# An antibody Fv against a fungal mitochondrial protease

The surface this antibody fragment covered was mostly loops, with a short helix and some strand, and it offered aromatic rings, charged side chains and exposed backbone. It belongs to the target, mitochondrial inner membrane protease subunit 2 from Wallemia ichthyophaga. Every structure and every effect on binding here came from a computational prediction, and none was measured.

Target sequence: MKQSVKPLRFLGLLSVSYYFVHNCYSLVSIKGRSMQPSLNPDTNKLSSDILILNKWLPFSHFKHGDIIALRPPDNPNKLAIKRIIGLYGDTINDSYVDRGHCYVQGDETFHSIDSRQYGQISLGTIIGKGIAIVYPFDRLQWLH

Starting design: VH: QVQLQQSGTELKKPGASVKISCKATGYTSKDDLYEWIKQRPGHGLEWIGEIFLYNGMTNYNENFKGKATFTANTSSNTVYMQLSSLTSEDSAVYYCARSKGRSPFAYWGQGTLVTVSA VL: DIVMTQSQKFMSTSVGDRVSVTCKASQNVRHYLAWYQEKPGQSPKTLIYSASNRASGVPDRFTGSASGTDFTLTITNVQSEDLAEYFCQQDYSDPYTFGGGTKLEIK

Modelled complex:
């Protein structure tokens, strides 16, 4: 009983731990220029920044300046990375940001399709919050 | 106009659980945040928490953590609240609500009466 | 938690009168204050959001105002259909809390 159950418990714990980590965090390769210079600076053409996302957040944890992954309304099958610049109660470009919504922009204004084109977005379109750059290793850093 | 239809009256024994549904019709995809509110005589209205329909992200009132659990079914435009380990203090009318634009709780369901008695 | 206090539980008035329902927040909630109307046998309905903005379809005789942490819903030219319970609520900080309610009776 005691000895024969330990290997099965250990495999069960590993499986549960893997499932939890896989569902709460993700690695994302950043494509394009929309978050330059913060992500994918021009000097590193052969590699893309890889971010770790936290996908297990209440919406009340989002703050101005957070880098987030979202499904944009202009291409909902695509993952986009943007920065929150407006939250509930803010007025951006004569538009009030509604409860449960945010206003997002890319850091590289000329190479980003964002809330300037499609308006505020529901926080429900957010996939996760960017925590850190984890690759390339010379760019290892916390975000924000 | 958005209409919120809740499931019907529930009679439960102490220690049981209950699952209340809230189905939206006439809504737009831009607004998917749902709120849950408890109304008891003598205790007024209490905010239980909230859920986004499409990604399932939740925020709970600390007083209801462990008591209430929210889930969502995107294909049916329905959110659910499960109340566990029912006691007589859980006897109340429970409302779901949605924000619209700047107005919090702009649309309210008809309410679901839950009665817990031995 | 932010406590919302409606000190008057019951108020009585007559058609055509002016009545004010008050609500005090235990700390500054800025303009994040809403007023709800619950008529007998009906679900609550939003009257005022952001302290002073009328919701769609709400008559002009309902007005909201604020002074510091003191909030007031004023009903002018009271009508018989205004028989209801009125609640304030802050949405500044979770948990989003409600006042205890004020029942308005029409003579």
């Amino acid at each position: 009983m005691k000895q024969s159950v330990k290997p099965l418990r250990f495999l069960g714990l590993l499986s549960v731990s893997y499932y939890f980590v896989h569902n709460c965090y993700s690695l994302v390769s950043i494509k394009g220029r929309s978050m330059q210079p913060s992500l994918n600076p021009d000097t590193n053409k052969l590699s893309s920044d890889i971010l770790i996302l936290n996908k297990w957040l209440p919406f009340s944890h989002f703050k101005h300046g957070d880098i987030i992954a979202l499904r944009p309304p202009d291409n909902p099958n695509k993952l986009a990375i943007k920065r929150i610049i407006g939250l509930y109660g803010d007025t951006i470009n004569d538009s009030y940001v509604d409860r449960g919504h945010c206003y997002v922009q890319g850091d590289e204004t000329f190479h980003s399709i964002d809330s300037r084109q499609y308006g505020q977005i529901s926080l429900g379109t957010i996939i996760g919050k960017g925590i850190a750059i984890v690759y390339p290793f010379d760019r290892l850093q916390w975000l924000h | 106009q958005v209409q919120l239809q809740q499931s019907g009256t529930e009679l439960k024994k102490p220690g049981a659980s209950v699952k209340i549904s809230c189905k939206a019709t006439g809504y737009t995809s831009k607004d998917d945040l749902y709120e849950w509110i408890k109304q008891r005589p003598g205790h007024g209205l209490e905010w239980i928490g909230e859920i986004f329909l499409y990604n399932g992200m939740t925020n709970y009132n600390e007083n209801f953590k462990g008591k209430a659990t929210f889930t969502a079914n995107t294909s049916s435009n329905t959110v659910y609240m499960q109340l566990s380990s029912l006691t007589s203090e859980d006897s109340a009318v429970y409302y779901c609500a949605r924000s619209k634009g700047r107005s919090p709780f702009a649309y309210w369901g008809q309410g679901t009466l839950v009665t817990v008695s031995a | 938690d932010i406590v919302m206090t409606q000190s008057q539980k019951f108020m009585s008035t007559s058609v055509g009168d002016r009545v004010s329902v008050t609500c005090k927040a235990s700390q500054n909630v800025r303009h994040y204050l809403a007023w709800y109307q619950e008529k007998p046998g009906q679900s609550p309905k939003t009257l005022i959001y952001s302290a002073s903005n009328r919701a769609s379809g709400v008559p002009d005789r309902f007005t909201g105002s604020a002074s510091g942490t003191d909030f007031t819903l004023t009903i002018t030219n009271v009508q018989s259909e205004d028989l209801a319970e009125y609640f304030c609520q802050q949405d500044y900080s979770d948990p989003y809390t409600f006042g205890g309610g004020t029942k308005l009776e029409i003579k």

Residues are numbered sequentially along each chain, without an antibody numbering scheme.

1. With tyrosine in place of heavy-chain Asp32 and leucine in place of heavy-chain Ser99, binding would probably have been badly compromised. Asp32, in CDR-H1, had hydrogen-bonded to target Ser122, and Ser99, in CDR-H3, to target Arg99. The model could not place this variant reliably. Either larger side chain may have crowded a polar contact.

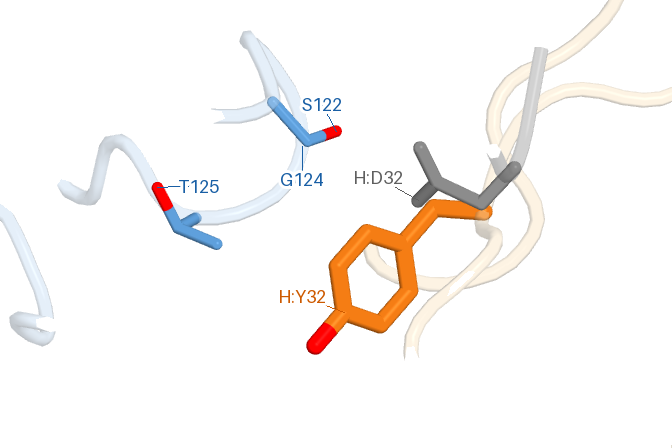
Tyrosine in place of heavy-chain Asp32 near target Ser122, Gly124 and Thr125, with the old side chain gray, the new one orange and the target's residues blue. Throughout, dashed lines are the polar contacts of just the one model drawn; some don't hold up in repeat predictions, and the text doesn't count them.

2. In simulations, the design with isoleucine in place of heavy-chain Phe52 and leucine in place of heavy-chain Phe105 bound far less favorably than the running best. Phe52, in CDR-H2, had rested against target Phe59, Gly100, Leu123 and Gly124, while Phe105 only grazed target Arg99. No dependable arrangement emerged, and losing the more extensively packed ring was the likelier cause.

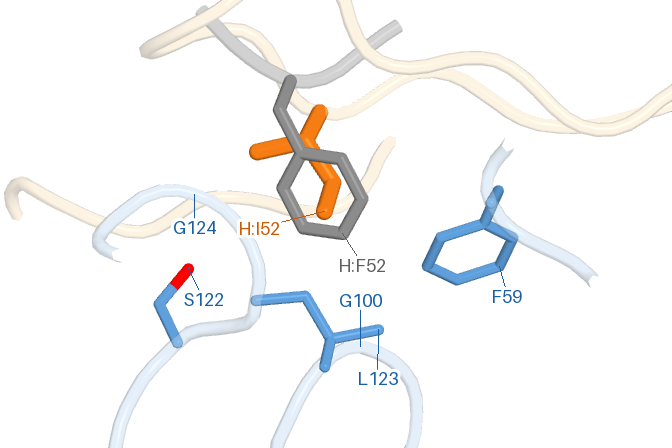
Isoleucine in place of heavy-chain Phe52, beside target Phe59, Gly100, Leu123 and Gly124.

3. Leucine in place of heavy-chain Phe52, on its own, seemed to hurt predicted binding severely. The complex again had no convincing geometry. Glycines leave backbone exposed for a flat ring to lie on, and a branched side chain probably could not cover target Gly100 and Gly124 as well.

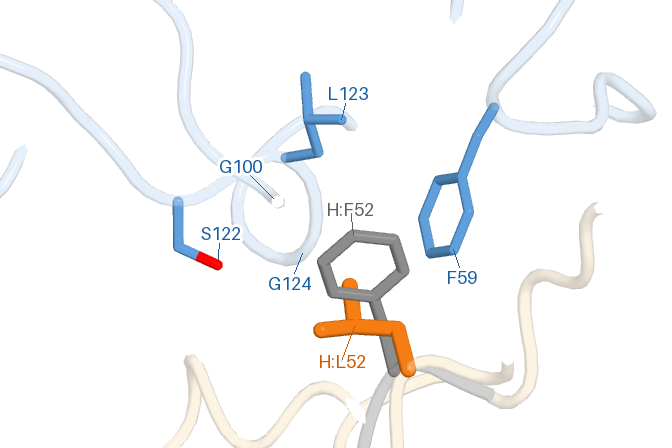
Leucine in place of heavy-chain Phe52, beside target Phe59, Gly100, Leu123 and Gly124.

4. As for asparagine in place of heavy-chain Phe52, the model had it binding much more loosely, with no trustworthy placement. A small polar amide was presumably a poor match for this largely nonpolar patch. Phenylalanine stayed.

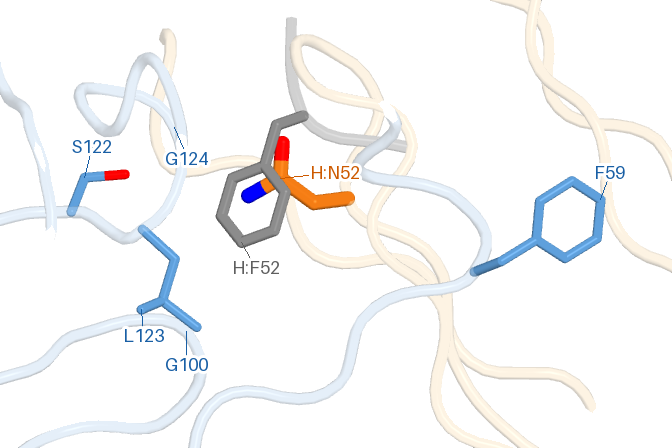
Asparagine in place of heavy-chain Phe52, beside target Phe59, Gly100, Leu123 and Gly124.

5. Glycine in place of heavy-chain Asp32, with methionine in place of heavy-chain Phe105, gave essentially no change in predicted binding. Glycine lost the bond to target Ser122, and methionine still only brushed target Arg99. The binder shifted, so that heavy-chain Asp31 bonded to Ser122 through backbone and heavy-chain Arg102 left target Tyr96 for a salt bridge with target Asp98. Light-chain Asp91 lost its bond to target Tyr88. Gains and losses apparently balanced, and neither replacement was kept.

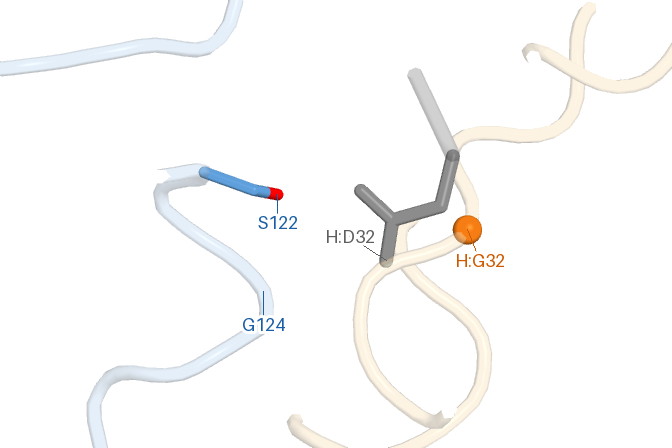
Glycine in place of heavy-chain Asp32, near target Ser122 and Gly124.

6. The binder bearing tyrosine in place of heavy-chain Ser29 and leucine in place of heavy-chain Phe105 outperformed the running best in the model. Ser29 had made no lasting contact, whereas tyrosine reached target Pro73, and aromatic rings stack well on proline. Leu105 sat clear of the target. Heavy-chain Arg102 gained a backbone hydrogen bond to target Asp98, while heavy-chain Glu50 and Asn59 came off target Phe59. The new ring was a plausible cause, though it was never tested alone. Both replacements were carried forward.

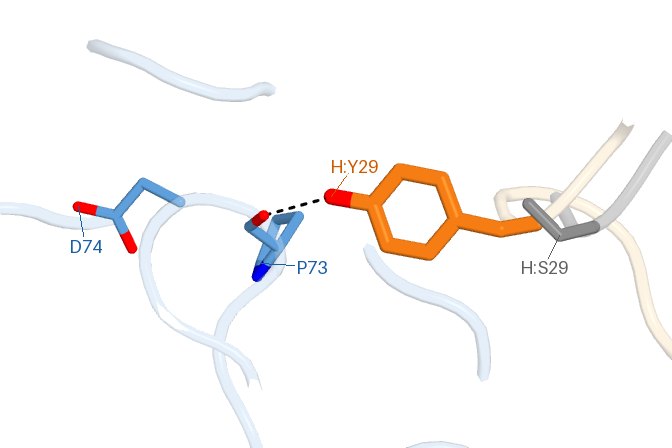
Tyrosine in place of heavy-chain Ser29, near target Pro73 and Asp74.

7. With lysine in place of light-chain Tyr32, in CDR-L1, binding would probably have stayed about the same. Lysine retained the packing against target Tyr88, and also lay against target Tyr96 and hydrogen-bonded to it. Its long carbon chain apparently stood in for the ring, but the extra contacts brought no advantage, so tyrosine remained.

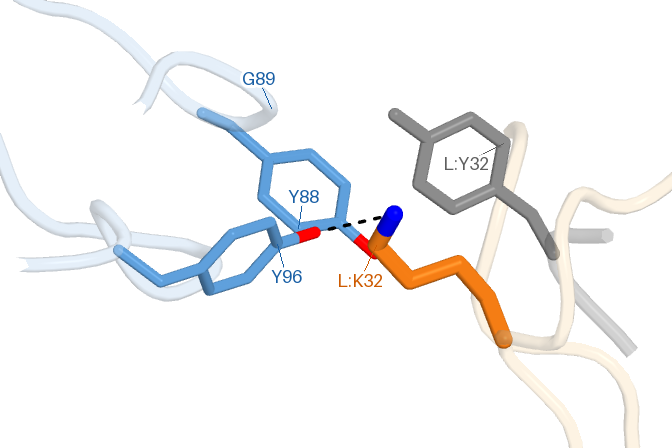
Lysine in place of light-chain Tyr32, near target Tyr88, Gly89 and Tyr96.

8. Simulated with tyrosine in place of heavy-chain Asp31 and glutamine in place of light-chain Tyr96, the binder fared far worse than the running best. Asp31 had hydrogen-bonded to target His101, and the light-chain ring, in CDR-L3, had lain against target Arg99, a pairing that suits arginine's flat, charged end. The variant found no reliable fit, and either replacement could have been responsible.

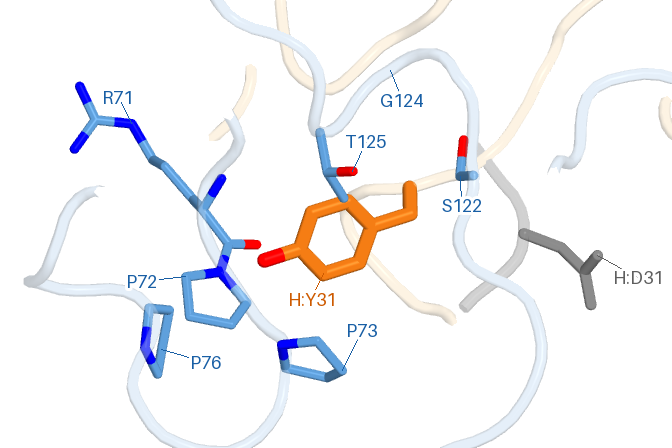
Tyrosine in place of heavy-chain Asp31, near target Pro73, Ser122, Gly124 and Thr125.

9. Alanine in place of heavy-chain Tyr54, together with tryptophan in place of light-chain Tyr32, seemed to do great harm to predicted binding. Position 54 only skimmed target Gly124, before and after. Tryptophan kept target Tyr88 and added target Tyr96 and Asp98, but the bonds from heavy-chain Asp31 to target His101 and heavy-chain Arg102 to target Asp98 disappeared. The contacts did not clearly explain so large a drop.

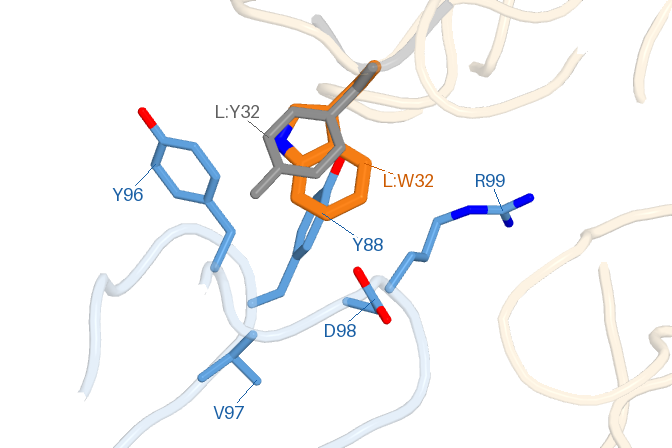
Tryptophan in place of light-chain Tyr32, near target Tyr88, Tyr96 and Asp98.

10. As for glutamine in place of heavy-chain Asp32 and phenylalanine in place of light-chain Tyr32, the pair was predicted to bind much like the running best. Glutamine traded the hydrogen bond to target Ser122 for packing on Ser122 and Gly124. Phenylalanine still met target Tyr88, suggesting that the hydroxyl was dispensable. Elsewhere, hydrogen bonds were both gained and lost. Neither replacement was adopted.

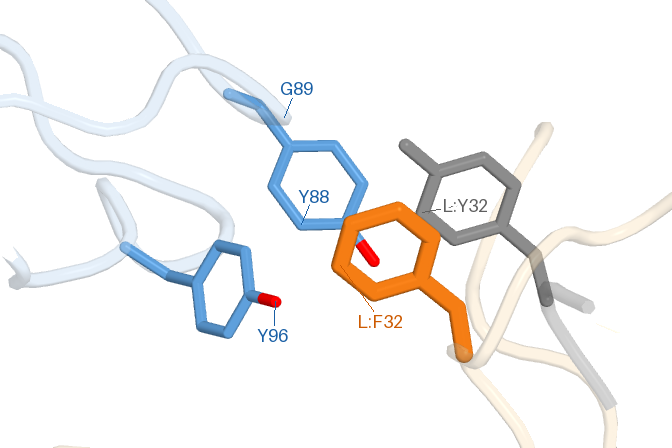
Phenylalanine in place of light-chain Tyr32, near target Tyr88, Gly89 and Tyr96.

11. Glycine in place of heavy-chain Ser99, with threonine in place of light-chain Ser52, made a better predicted binder. Ser99 had by then lost its hold on the target, and neither position made a steady contact before or after. Heavy-chain Arg102 even lost its backbone bond to target Asp98, so the contacts left the gain unexplained. Both replacements joined the running best.

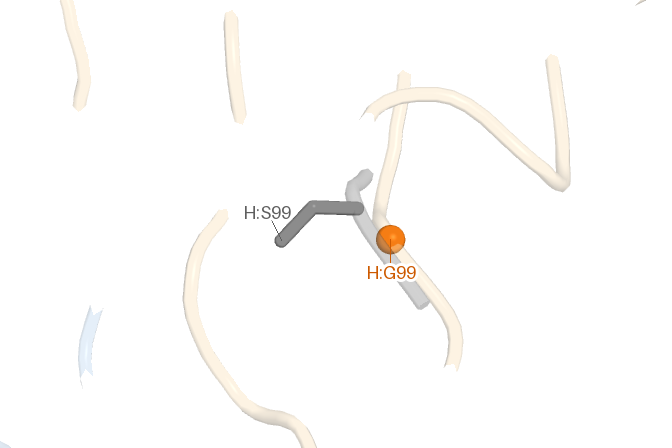
Glycine in place of heavy-chain Ser99, with no target residue close enough to be drawn.

12. The binder bearing aspartate in place of heavy-chain Glu35 outperformed the running best in the prediction. Both acids formed a salt bridge with target Arg99. With aspartate, heavy-chain Leu33 also packed against that arginine, and light-chain Arg30 bonded to the backbone of target Gly89. Being one carbon shorter may have let the binder settle closer. Aspartate was kept.

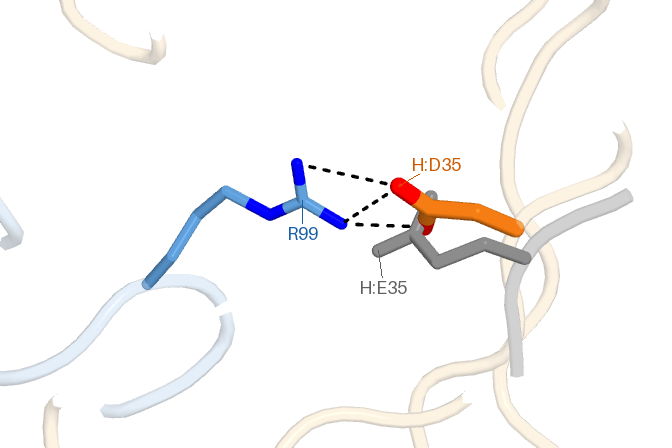
Aspartate in place of heavy-chain Glu35, beside target Arg99.

13. With tyrosine in place of heavy-chain Asp31 and valine in place of heavy-chain Thr58, binding would probably have suffered greatly. Asp31 had been only lightly touching target His101. Tyrosine packed on target Gly124 and Thr125 and made a backbone bond to target Ser122, while position 58 stayed at the fringe of target Pro58. The binder shifted, and heavy-chain Tyr29, Lys30 and Asp32 lost target Pro73, His101 and Ser122, respectively. The bulky ring may have displaced CDR-H1, although it was never tried alone.

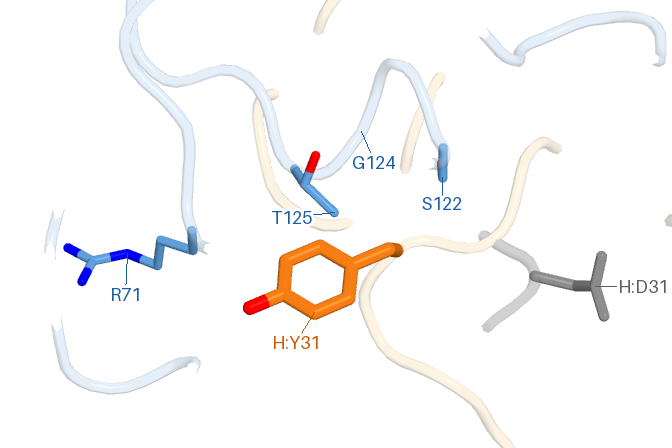
Tyrosine in place of heavy-chain Asp31, near target Arg71, Ser122, Gly124 and Thr125.

14. In simulations, the design with glutamate in place of light-chain Asp91 bound about as favorably as the running best. The backbone hydrogen bond to target Tyr88 survived, the side-chain one did not, and heavy-chain Arg102 gained packing on target Asp98. The lost bond apparently mattered little, and aspartate stayed.

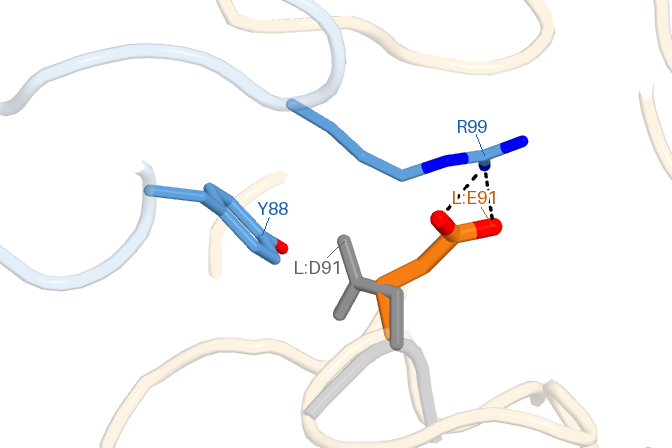
Glutamate in place of light-chain Asp91, near target Tyr88 and Arg99.

The best design overall was design 12, which carried heavy-chain Tyr29, Asp35, Gly99 and Leu105 and light-chain Thr52. It was predicted to bind far better than the starting design, with a confidently modelled interface.

Final design: VH: QVQLQQSGTELKKPGASVKISCKATGYTYKDDLYDWIKQRPGHGLEWIGEIFLYNGMTNYNENFKGKATFTANTSSNTVYMQLSSLTSEDSAVYYCARGKGRSPLAYWGQGTLVTVSA VL: DIVMTQSQKFMSTSVGDRVSVTCKASQNVRHYLAWYQEKPGQSPKTLIYSATNRASGVPDRFTGSASGTDFTLTITNVQSEDLAEYFCQQDYSDPYTFGGGTKLEIK

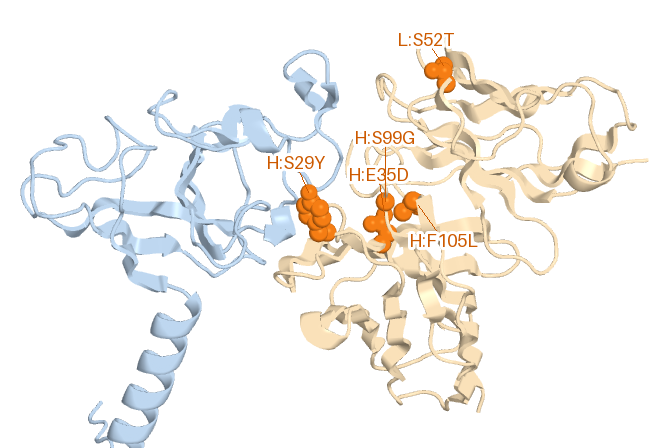
The whole final complex, with the target pale blue, the binder pale orange and the side chains that differ from the start as orange spheres.

The predictions favored a binder that surrounded target Arg99 with acids at heavy-chain 35 and 50, preferably aspartate at 35, and with packing from heavy-chain Leu33 and light-chain Tyr96. They favored phenylalanine at heavy-chain 52 over target Gly100, Leu123 and Gly124, with heavy-chain Asn55 bonding to the nearby backbone and heavy-chain Met57 covering target Leu57, Phe62 and Leu123. A ring at heavy-chain 29, against target Pro73, accompanied one of the gains. Around target Tyr88 there was more latitude, as light-chain 32 accepted lysine or phenylalanine and light-chain 91 either acid.

The clearest thing to avoid was giving up the ring at heavy-chain 52. Tyrosine at heavy-chain 31 or 32 also looked risky, as did the other replacements in the sharply weaker pairs, though none was tested singly. Extra contacts alone did not reliably improve predicted binding, especially when established ones were lost.